# Editing an antibody Fv against a DUF721 domain-containing protein

The target was a DUF721 domain-containing protein from Candidatus Kuenenbacteria, possibly just one domain of it.

Target sequence: MFFTPINSILNKKFRDSPLAERITASLVCEEFDKIMFAVFGEKIVHKAQAMYLNNSVLTIASLSPIISQEIKLHELELIDKVNRKFQGEIVKRLRLLI

Starting Fv, with the heavy chain (HC) and light chain (LC) each numbered sequentially: VH: QVQLQESGPGLVAPSQSLSITCTVSGFSLRVSIINWVRQPPGKGLEWLGMIQSSGKTTYNSALKSRLSISKDNSKSQVFLKMNSLHTDDTARYYCARYESGGLAYWGQGTTVTVSS VL: DIVLTQSPASLSASVGETVTITCRASGNIYDTLAWYQQKQGKSPQLLVYYADSLADGVPSRFSGSGSGTQYSLKINSLQPDDFGSYYCQHHLNKWTFGGGTKLEIK

A model of the two together, with the target as the first chain:
Amino acid sequence: MFFTPINSILNKKFRDSPLAERITASLVCEEFDKIMFAVFGEKIVHKAQAMYLNNSVLTIASLSPIISQEIKLHELELIDKVNRKFQGEIVKRLRLLI
Amino acid sequence: QVQLQESGPGLVAPSQSLSITCTVSGFSLRVSIINWVRQPPGKGLEWLGMIQSSGKTTYNSALKSRLSISKDNSKSQVFLKMNSLHTDDTARYYCARYESGGLAYWGQGTTVTVSS
Amino acid sequence: DIVLTQSPASLSASVGETVTITCRASGNIYDTLAWYQQKQGKSPQLLVYYADSLADGVPSRFSGSGSGTQYSLKINSLQPDDFGSYYCQHHLNKWTFGGGTKLEIK
């Protein structure tokens, strides 16, 4: 009869788990890559990839000066678009790894 | 739907200052990159500068000491100021929106004549 | 600062001809090059961005090419509406236009 409290405790632990955080970060990275494709187009987007999200900072690997400049110029637009998808301020800033 | 419109003084005396307003509609100025370009009569295009979404500005090096670009997101307006005018500053002045890779949207421009 | 040298400064051609306009950069601009068309009395219009991508609504007889410091705009089968001025522009760090090419009917 008391599996409900145990199940509730287990469900809460799962929601707050490091696994749930890694899944969310991976989904943010995947969505950000789609947003970059939509904003910048196919030609230059392959030279950048979202790598990880840590403390609301999304780190993006960049292989060229052109995509680096485009990400910096469009930073607020990109952040707005990804945060709308996740209904919150999940990304506060972008960081480029060159 | 995307529109930019320049409004300027028309005629200005040498040594005075130029102020031009770019009013935009159909898009969010807050996240946009706006450029200023001029064209003297019968001559080519000259880039003056830009304002990024953050408010950071970059200017043509030859004109930097005389130029100021600012914006008011709530009014959907971008401002160009140029000090110490010369007759050589007579030109058509454009604002244009940068869209990934190029200046995709242009205003019709406003002519400014610098003459005594 | 990067200097763009556009050539020729002027060009005469007949309808139906193919012409090529060149833009040379004083340093590598990493394909951050756009081409614009300006008809007399009108605002410039974007033709090509990222060196070789056509802007929306631009006819396929226009094509851009090049990399590094050497870029070209090619216009196949010139139409009457293609006469006017053409400008290249780079947008890496600071932005600069080329001197322009005036394309006139022969």

All structures and effects here came from a prediction model, not from measurement, and real binding may differ.

## The heavy-chain loops and CDR-L2

The first step paired HC Y98R with LC D52R, and the variant was predicted to associate far less readily than the starting design. HC Y98 in CDR-H3 had hydrogen-bonded to target E70 and rested against L73 and H74, while LC D52 in CDR-L2 had formed a salt bridge with target K43. The variant could not be placed reliably, and either the lost ring or the reversed charge could have been responsible.

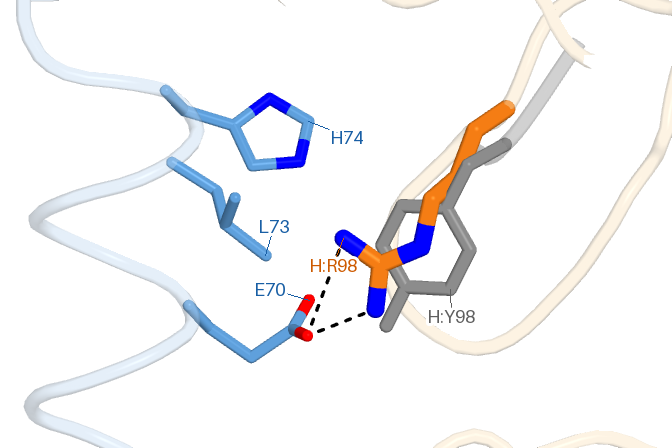
HC Y98R near target E70, L73 and H74, with the old side chain gray, the new one orange and target residues blue. These views use one predicted model apiece and draw its polar contacts as dashes; the text goes by what most predictions agree on, which may be fewer bonds.

According to the prediction, HC R30Y with LC D52H made the binder far worse at holding the target. HC R30 in CDR-H1 had been paired with target D80, so both edits replaced a salt-bridging residue with a largely neutral ring. No dependable binding geometry emerged.

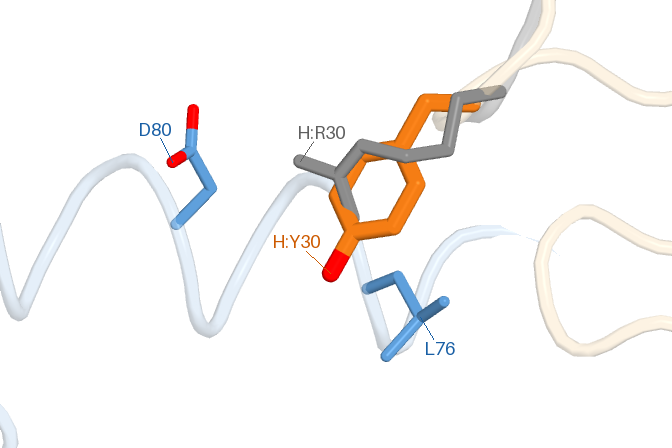
HC R30Y beside target L76 and D80.

With HC R30Q alone, predicted affinity fell sharply, and the model again failed to settle on a complex. Glutamine can donate hydrogen bonds but has no charge, which suggested that this early design relied on the attraction to target D80.

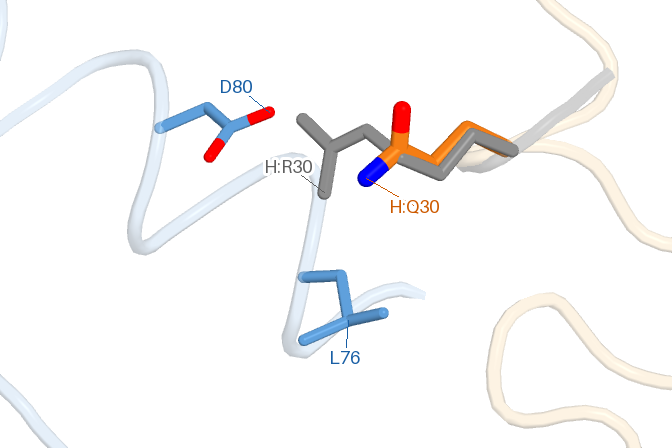
HC R30Q laid onto the earlier design's pose, near target L76 and D80.

The HC I33W variant showed greatly reduced binding in the model. HC I33 in CDR-H1 had nestled against target L73 and H74. The variant had no trustworthy pose to inspect, but tryptophan was plausibly too bulky for that space.

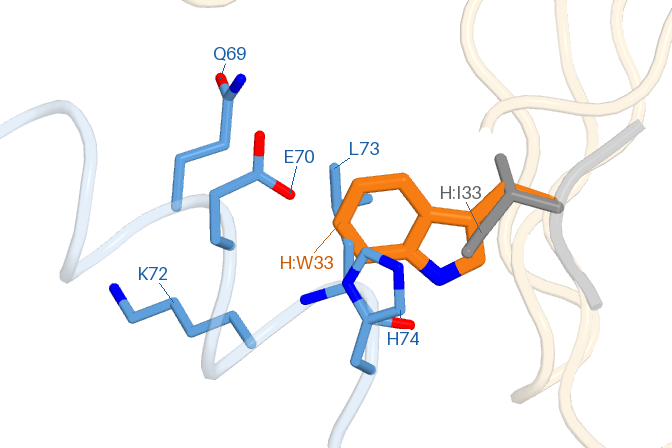
HC I33W laid onto the earlier design's pose, among target Q69, E70, K72, L73 and H74.

As a result of LC D52I, predicted affinity was lost. Isoleucine found no lasting partner in place of the salt bridge to target K43. LC Y50 also lost its backbone hydrogen bond to K43 and its contact with I44, and HC S100 left target F40, so the aspartate probably steadied this whole edge.

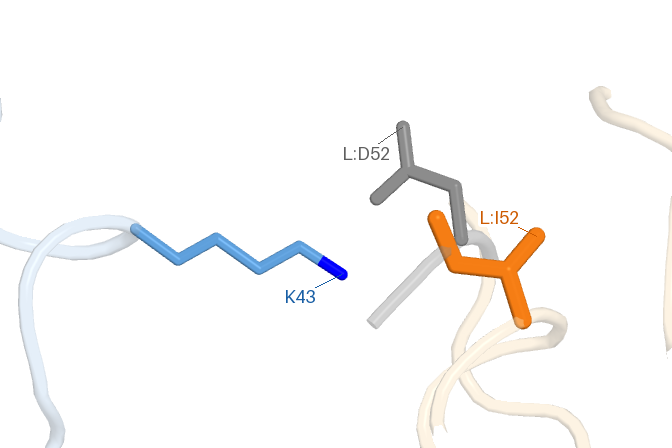
LC D52I beside target K43.

## CDR-H1, CDR-H2 and the light-chain loops

The variant carrying HC V31A and LC W95L was expected to associate less readily than the current lead, still the starting design. HC V31 in CDR-H1 had covered target L76 and E77, whereas alanine reached only E77. In CDR-L3, leucine gave up the tryptophan's faint contact with target Q69 and L73. Both edits removed nonpolar surface, and their effects could not be separated.

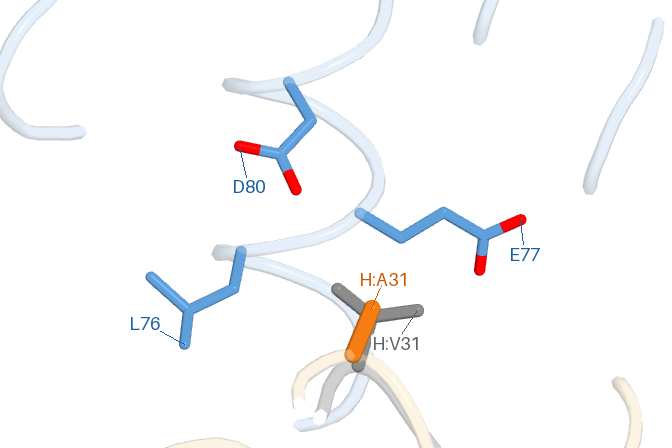
HC V31A near target L76, E77 and D80.

The model had LC Y50V making the binder worse at holding the target. This CDR-L2 tyrosine had lain across target K43, I44 and I66, with hydrogen bonds to E70 and, through backbone, to K43. Valine kept only the packing against K43 and I44, apparently lacking the reach this design needed.

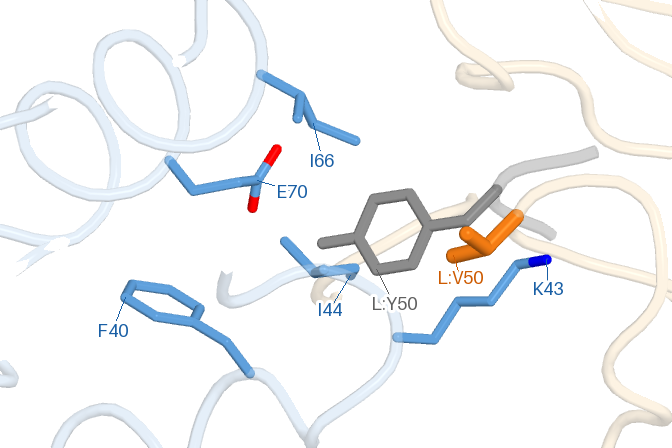
LC Y50V among target F40, K43, I44, I66 and E70.

Where LC Y50F was made, predicted affinity was roughly preserved. The ring touched target I44, I66 and E70, and the backbone bond to K43 survived. Without the hydroxyl, the hydrogen bond to E70 disappeared, but HC S100 supplied one, which may have compensated. The edit was not kept.

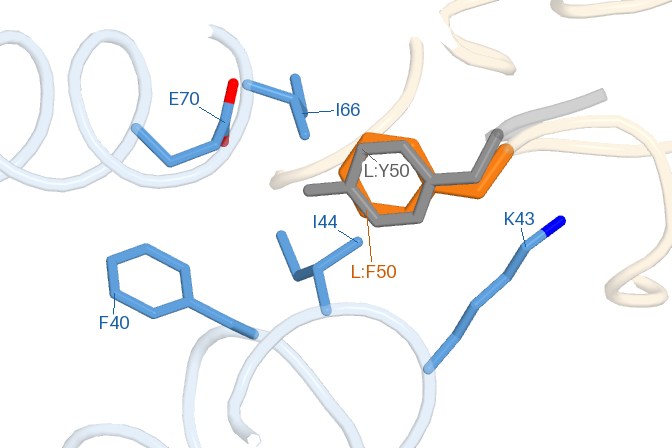
LC Y50F among target F40, K43, I44, I66 and E70.

The variant with HC S53A and LC Y30Q showed improved predicted binding and became the current lead. HC position 53 in CDR-H2 still met target L76, and LC position 30 in CDR-L1 still met target P65. Alanine might suit a leucine neighbor better than serine does, but the contacts neither explained the gain nor singled out an edit.

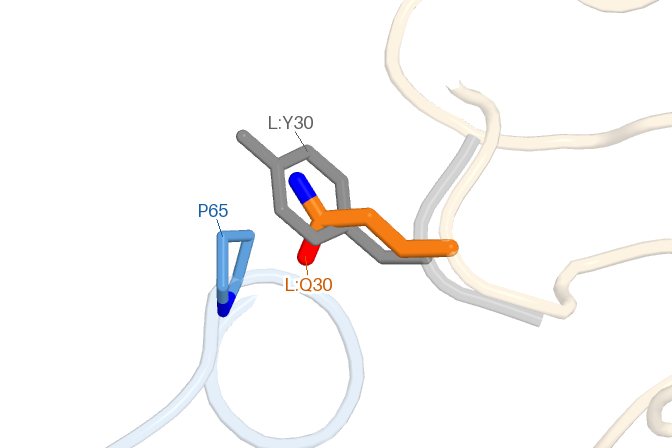
LC Y30Q beside target P65.

## CDR-H3 around target E70 and E77

As a result of HC E99I and HC G101M, predicted affinity was gained, and both were carried forward. HC E99 had lacked a stable partner, and isoleucine now brushed target H74 and E77. Methionine traded the glycine's backbone hydrogen bond to target E70 for packing against it.

Nearby, HC R97 formed a salt bridge with target E77, HC V31 reached D80, and HC S100 exchanged its F40 contact for a hydrogen bond to the V39 backbone. On the light chain, Q30 lost target P65 and Y50 lost its bond to E70. Removing a negative charge near an acidic surface and adding nonpolar bulk could both have helped.

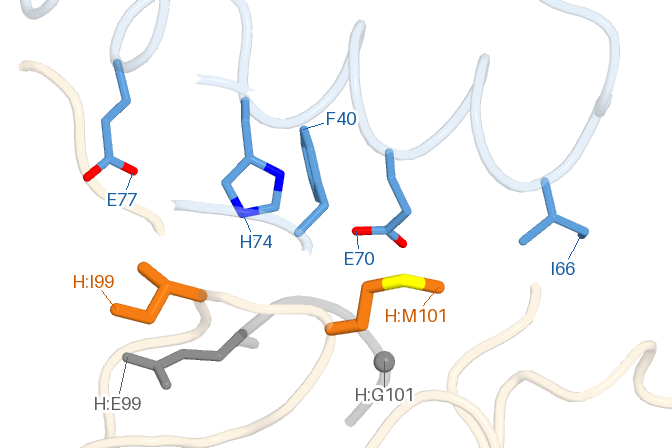
HC G101M and HC E99I near target F40, I66, E70, H74 and E77.

The HC M101I variant was predicted to associate less readily than the current lead. Isoleucine did not maintain the contact with target E70. HC R97 also lost target E77 and HC Y98 lost L73, despite new light-chain hydrogen bonds to K43 and Q69. Methionine's long, flexible chain probably fitted where a shorter, branched one could not.

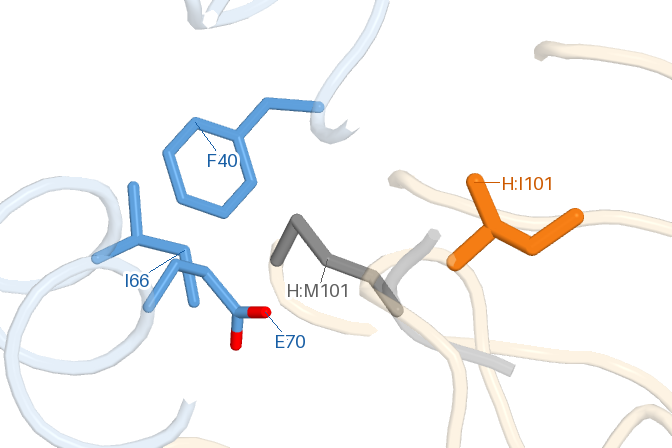
HC M101I near target F40, I66 and E70.

## CDR-H1 and CDR-L2 at the edges

According to the prediction, HC V31P with LC S53T left the binder far worse at holding the target. Proline lost the valine's contacts with target L76, E77 and D80, and the salt bridges from HC R30 and HC R97 vanished too. In CDR-L2, threonine turned a glancing contact with target K43 into a hydrogen bond. Proline's rigid backbone seemed the likelier cause, though it was not tested alone.

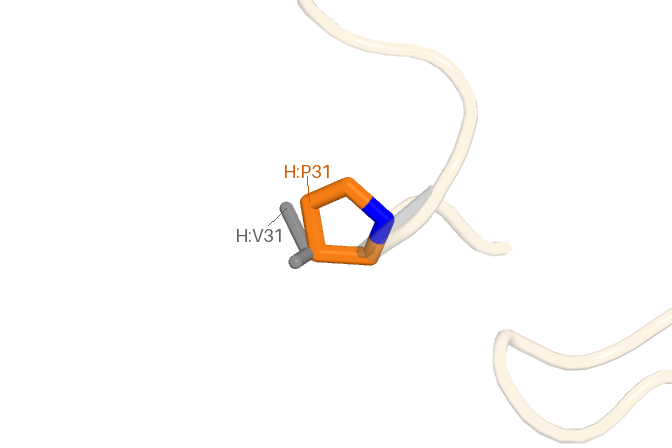
HC V31P, with the old binder laid onto the new pose and no target residue close enough to draw.

With HC V31R, computed affinity dropped steeply. Arginine made a salt bridge with target D80 but abandoned L76 and E77, while HC R97 lost E77 and HC Y98 lost L73. New backbone bonds from CDR-L3 to target Q69 did not make up for this. A compact fit appeared to matter more here than an extra charge pair.

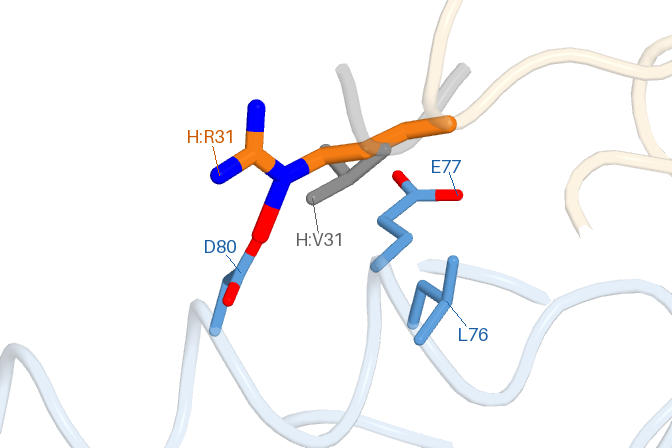
HC V31R near target L76, E77 and D80.

The variant combining HC R30E and LC Y50T showed essentially unchanged predicted binding and was not kept. Glutamate gave up the salt bridge to target D80. Threonine replaced the tyrosine's packing against target K43 and I67 with an I44 contact and a backbone bond to K43. Meanwhile, LC D31 paired with K43 and HC M101 reached F40.

Losing the arginine or the ring had been costly in earlier steps. The remodeled CDR-H3 may have reduced the dependence on both, or the new contacts may have offset the losses.

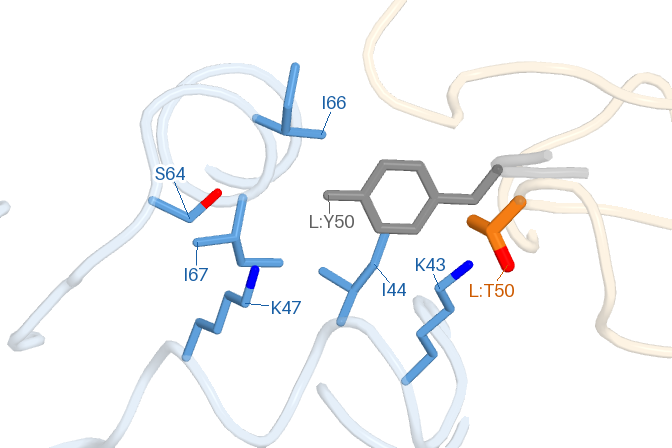
LC Y50T among target K43, I44, K47, S64, I66 and I67.

## CDR-H3, its neighboring loops and CDR-L3

HC S100K brought a gain in predicted affinity and entered the current lead. Serine had hydrogen-bonded to the backbone of target V39, and with lysine that link ran backbone to backbone. LC Y50 lost target I67, and HC R30 and HC R97 sat near the like charges of target R84 and K81. The contacts did not clearly explain the gain, although added positive charge might have suited nearby acidic residues.

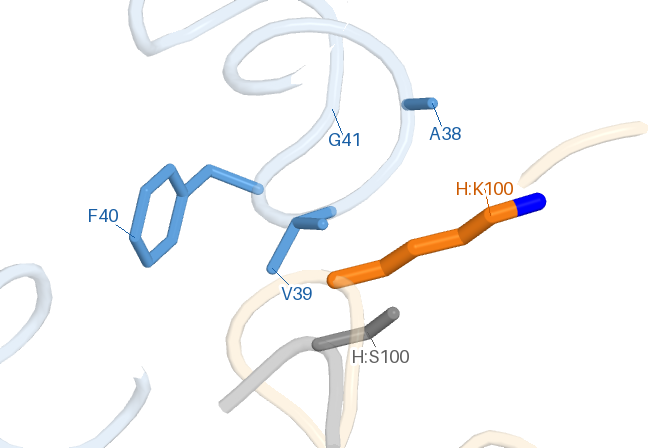
HC S100K near target A38, V39, F40 and G41.

The variant with HC V31T and HC S54D was expected to associate about as readily as the current lead, which stayed in place. Threonine, similar in shape to valine, retained target L76, E77 and D80. Aspartate in CDR-H2 only grazed target L76, as serine had.

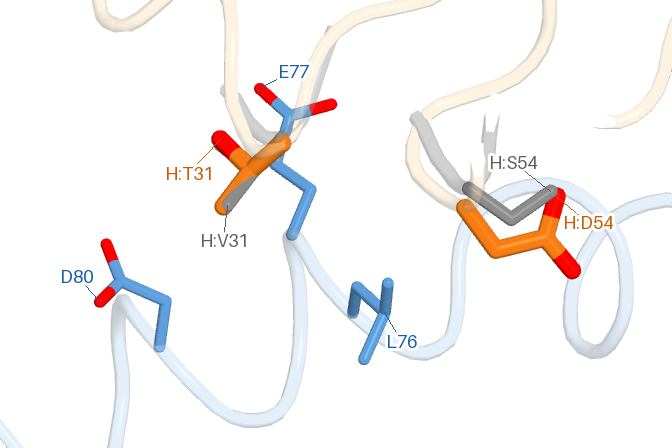
HC V31T and HC S54D near target L76, E77 and D80.

In the model, HC Q52K made the binder no better or worse at holding the target, and it was left out. Both side chains at this CDR-H2 position leaned on target L73, presumably through their methylene groups, and the new charge found no partner.

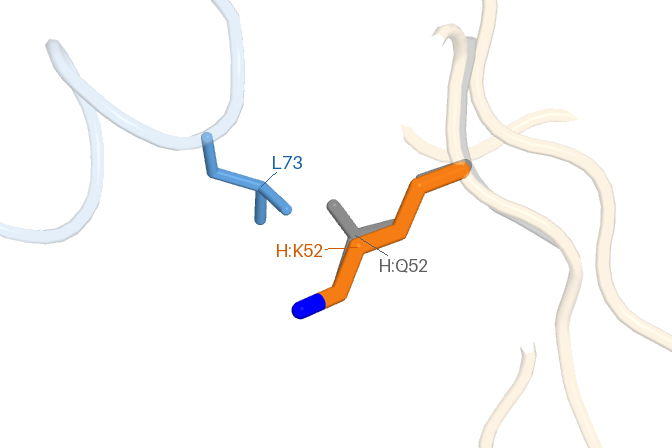
HC Q52K beside target L73.

Where HC R97I and LC L92K were made together, predicted affinity fell heavily. Isoleucine lost the salt bridge to target E77, and HC K100 lost its backbone link to V39. LC L92 in CDR-L3 had only skimmed target I66 and Q69, and lysine gained a backbone hydrogen bond to Q69. The missing salt bridge was a plausible cause, but the paired edits left that unproven.

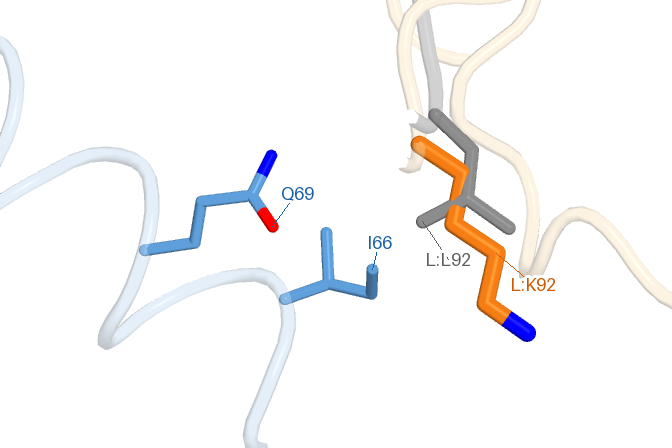
LC L92K near target I66 and Q69.

## The interface as a whole

The best design came from the HC S100K step and also carried HC S53A, HC E99I, HC G101M and LC Y30Q. It was predicted to bind far better than the start, with a confidently modeled interface.

Final sequence: VH: QVQLQESGPGLVAPSQSLSITCTVSGFSLRVSIINWVRQPPGKGLEWLGMIQASGKTTYNSALKSRLSISKDNSKSQVFLKMNSLHTDDTARYYCARYIKMGLAYWGQGTTVTVSS VL: DIVLTQSPASLSASVGETVTITCRASGNIQDTLAWYQQKQGKSPQLLVYYADSLADGVPSRFSGSGSGTQYSLKINSLQPDDFGSYYCQHHLNKWTFGGGTKLEIK

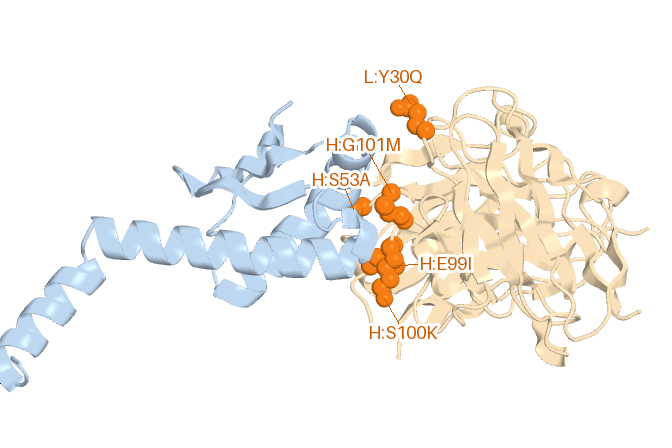
The whole final complex, with the target pale blue, the binder pale orange and side chains that differ from the start as orange spheres.

The predictions favored close packing along the target helix from E70 to D80. HC Y98 and HC I33 covered L73 and H74, with the tyrosine also hydrogen-bonding to E70. HC position 31 suited a small branched side chain, valine or probably threonine, against L76, E77 and D80. Near target V39 and F40, the favored CDR-H3 had isoleucine at HC 99, lysine at HC 100 and flexible methionine at HC 101.

Around that core, the predictions favored complementary charges: LC D52 for target K43, HC R97 for E77 and HC R30 for D80, although the last looked less essential after CDR-H3 changed. LC position 50 accepted tyrosine or phenylalanine, and threonine in one later combination, while HC position 52 accepted glutamine or lysine.

The changes to avoid, by these predictions, were tryptophan at HC 33, arginine and probably proline or alanine at HC 31, isoleucine at HC 101, valine at LC 50, and removal of the acid at LC 52. New peripheral hydrogen bonds did not rescue predicted binding in any variant that lost the link between HC R97 and target E77.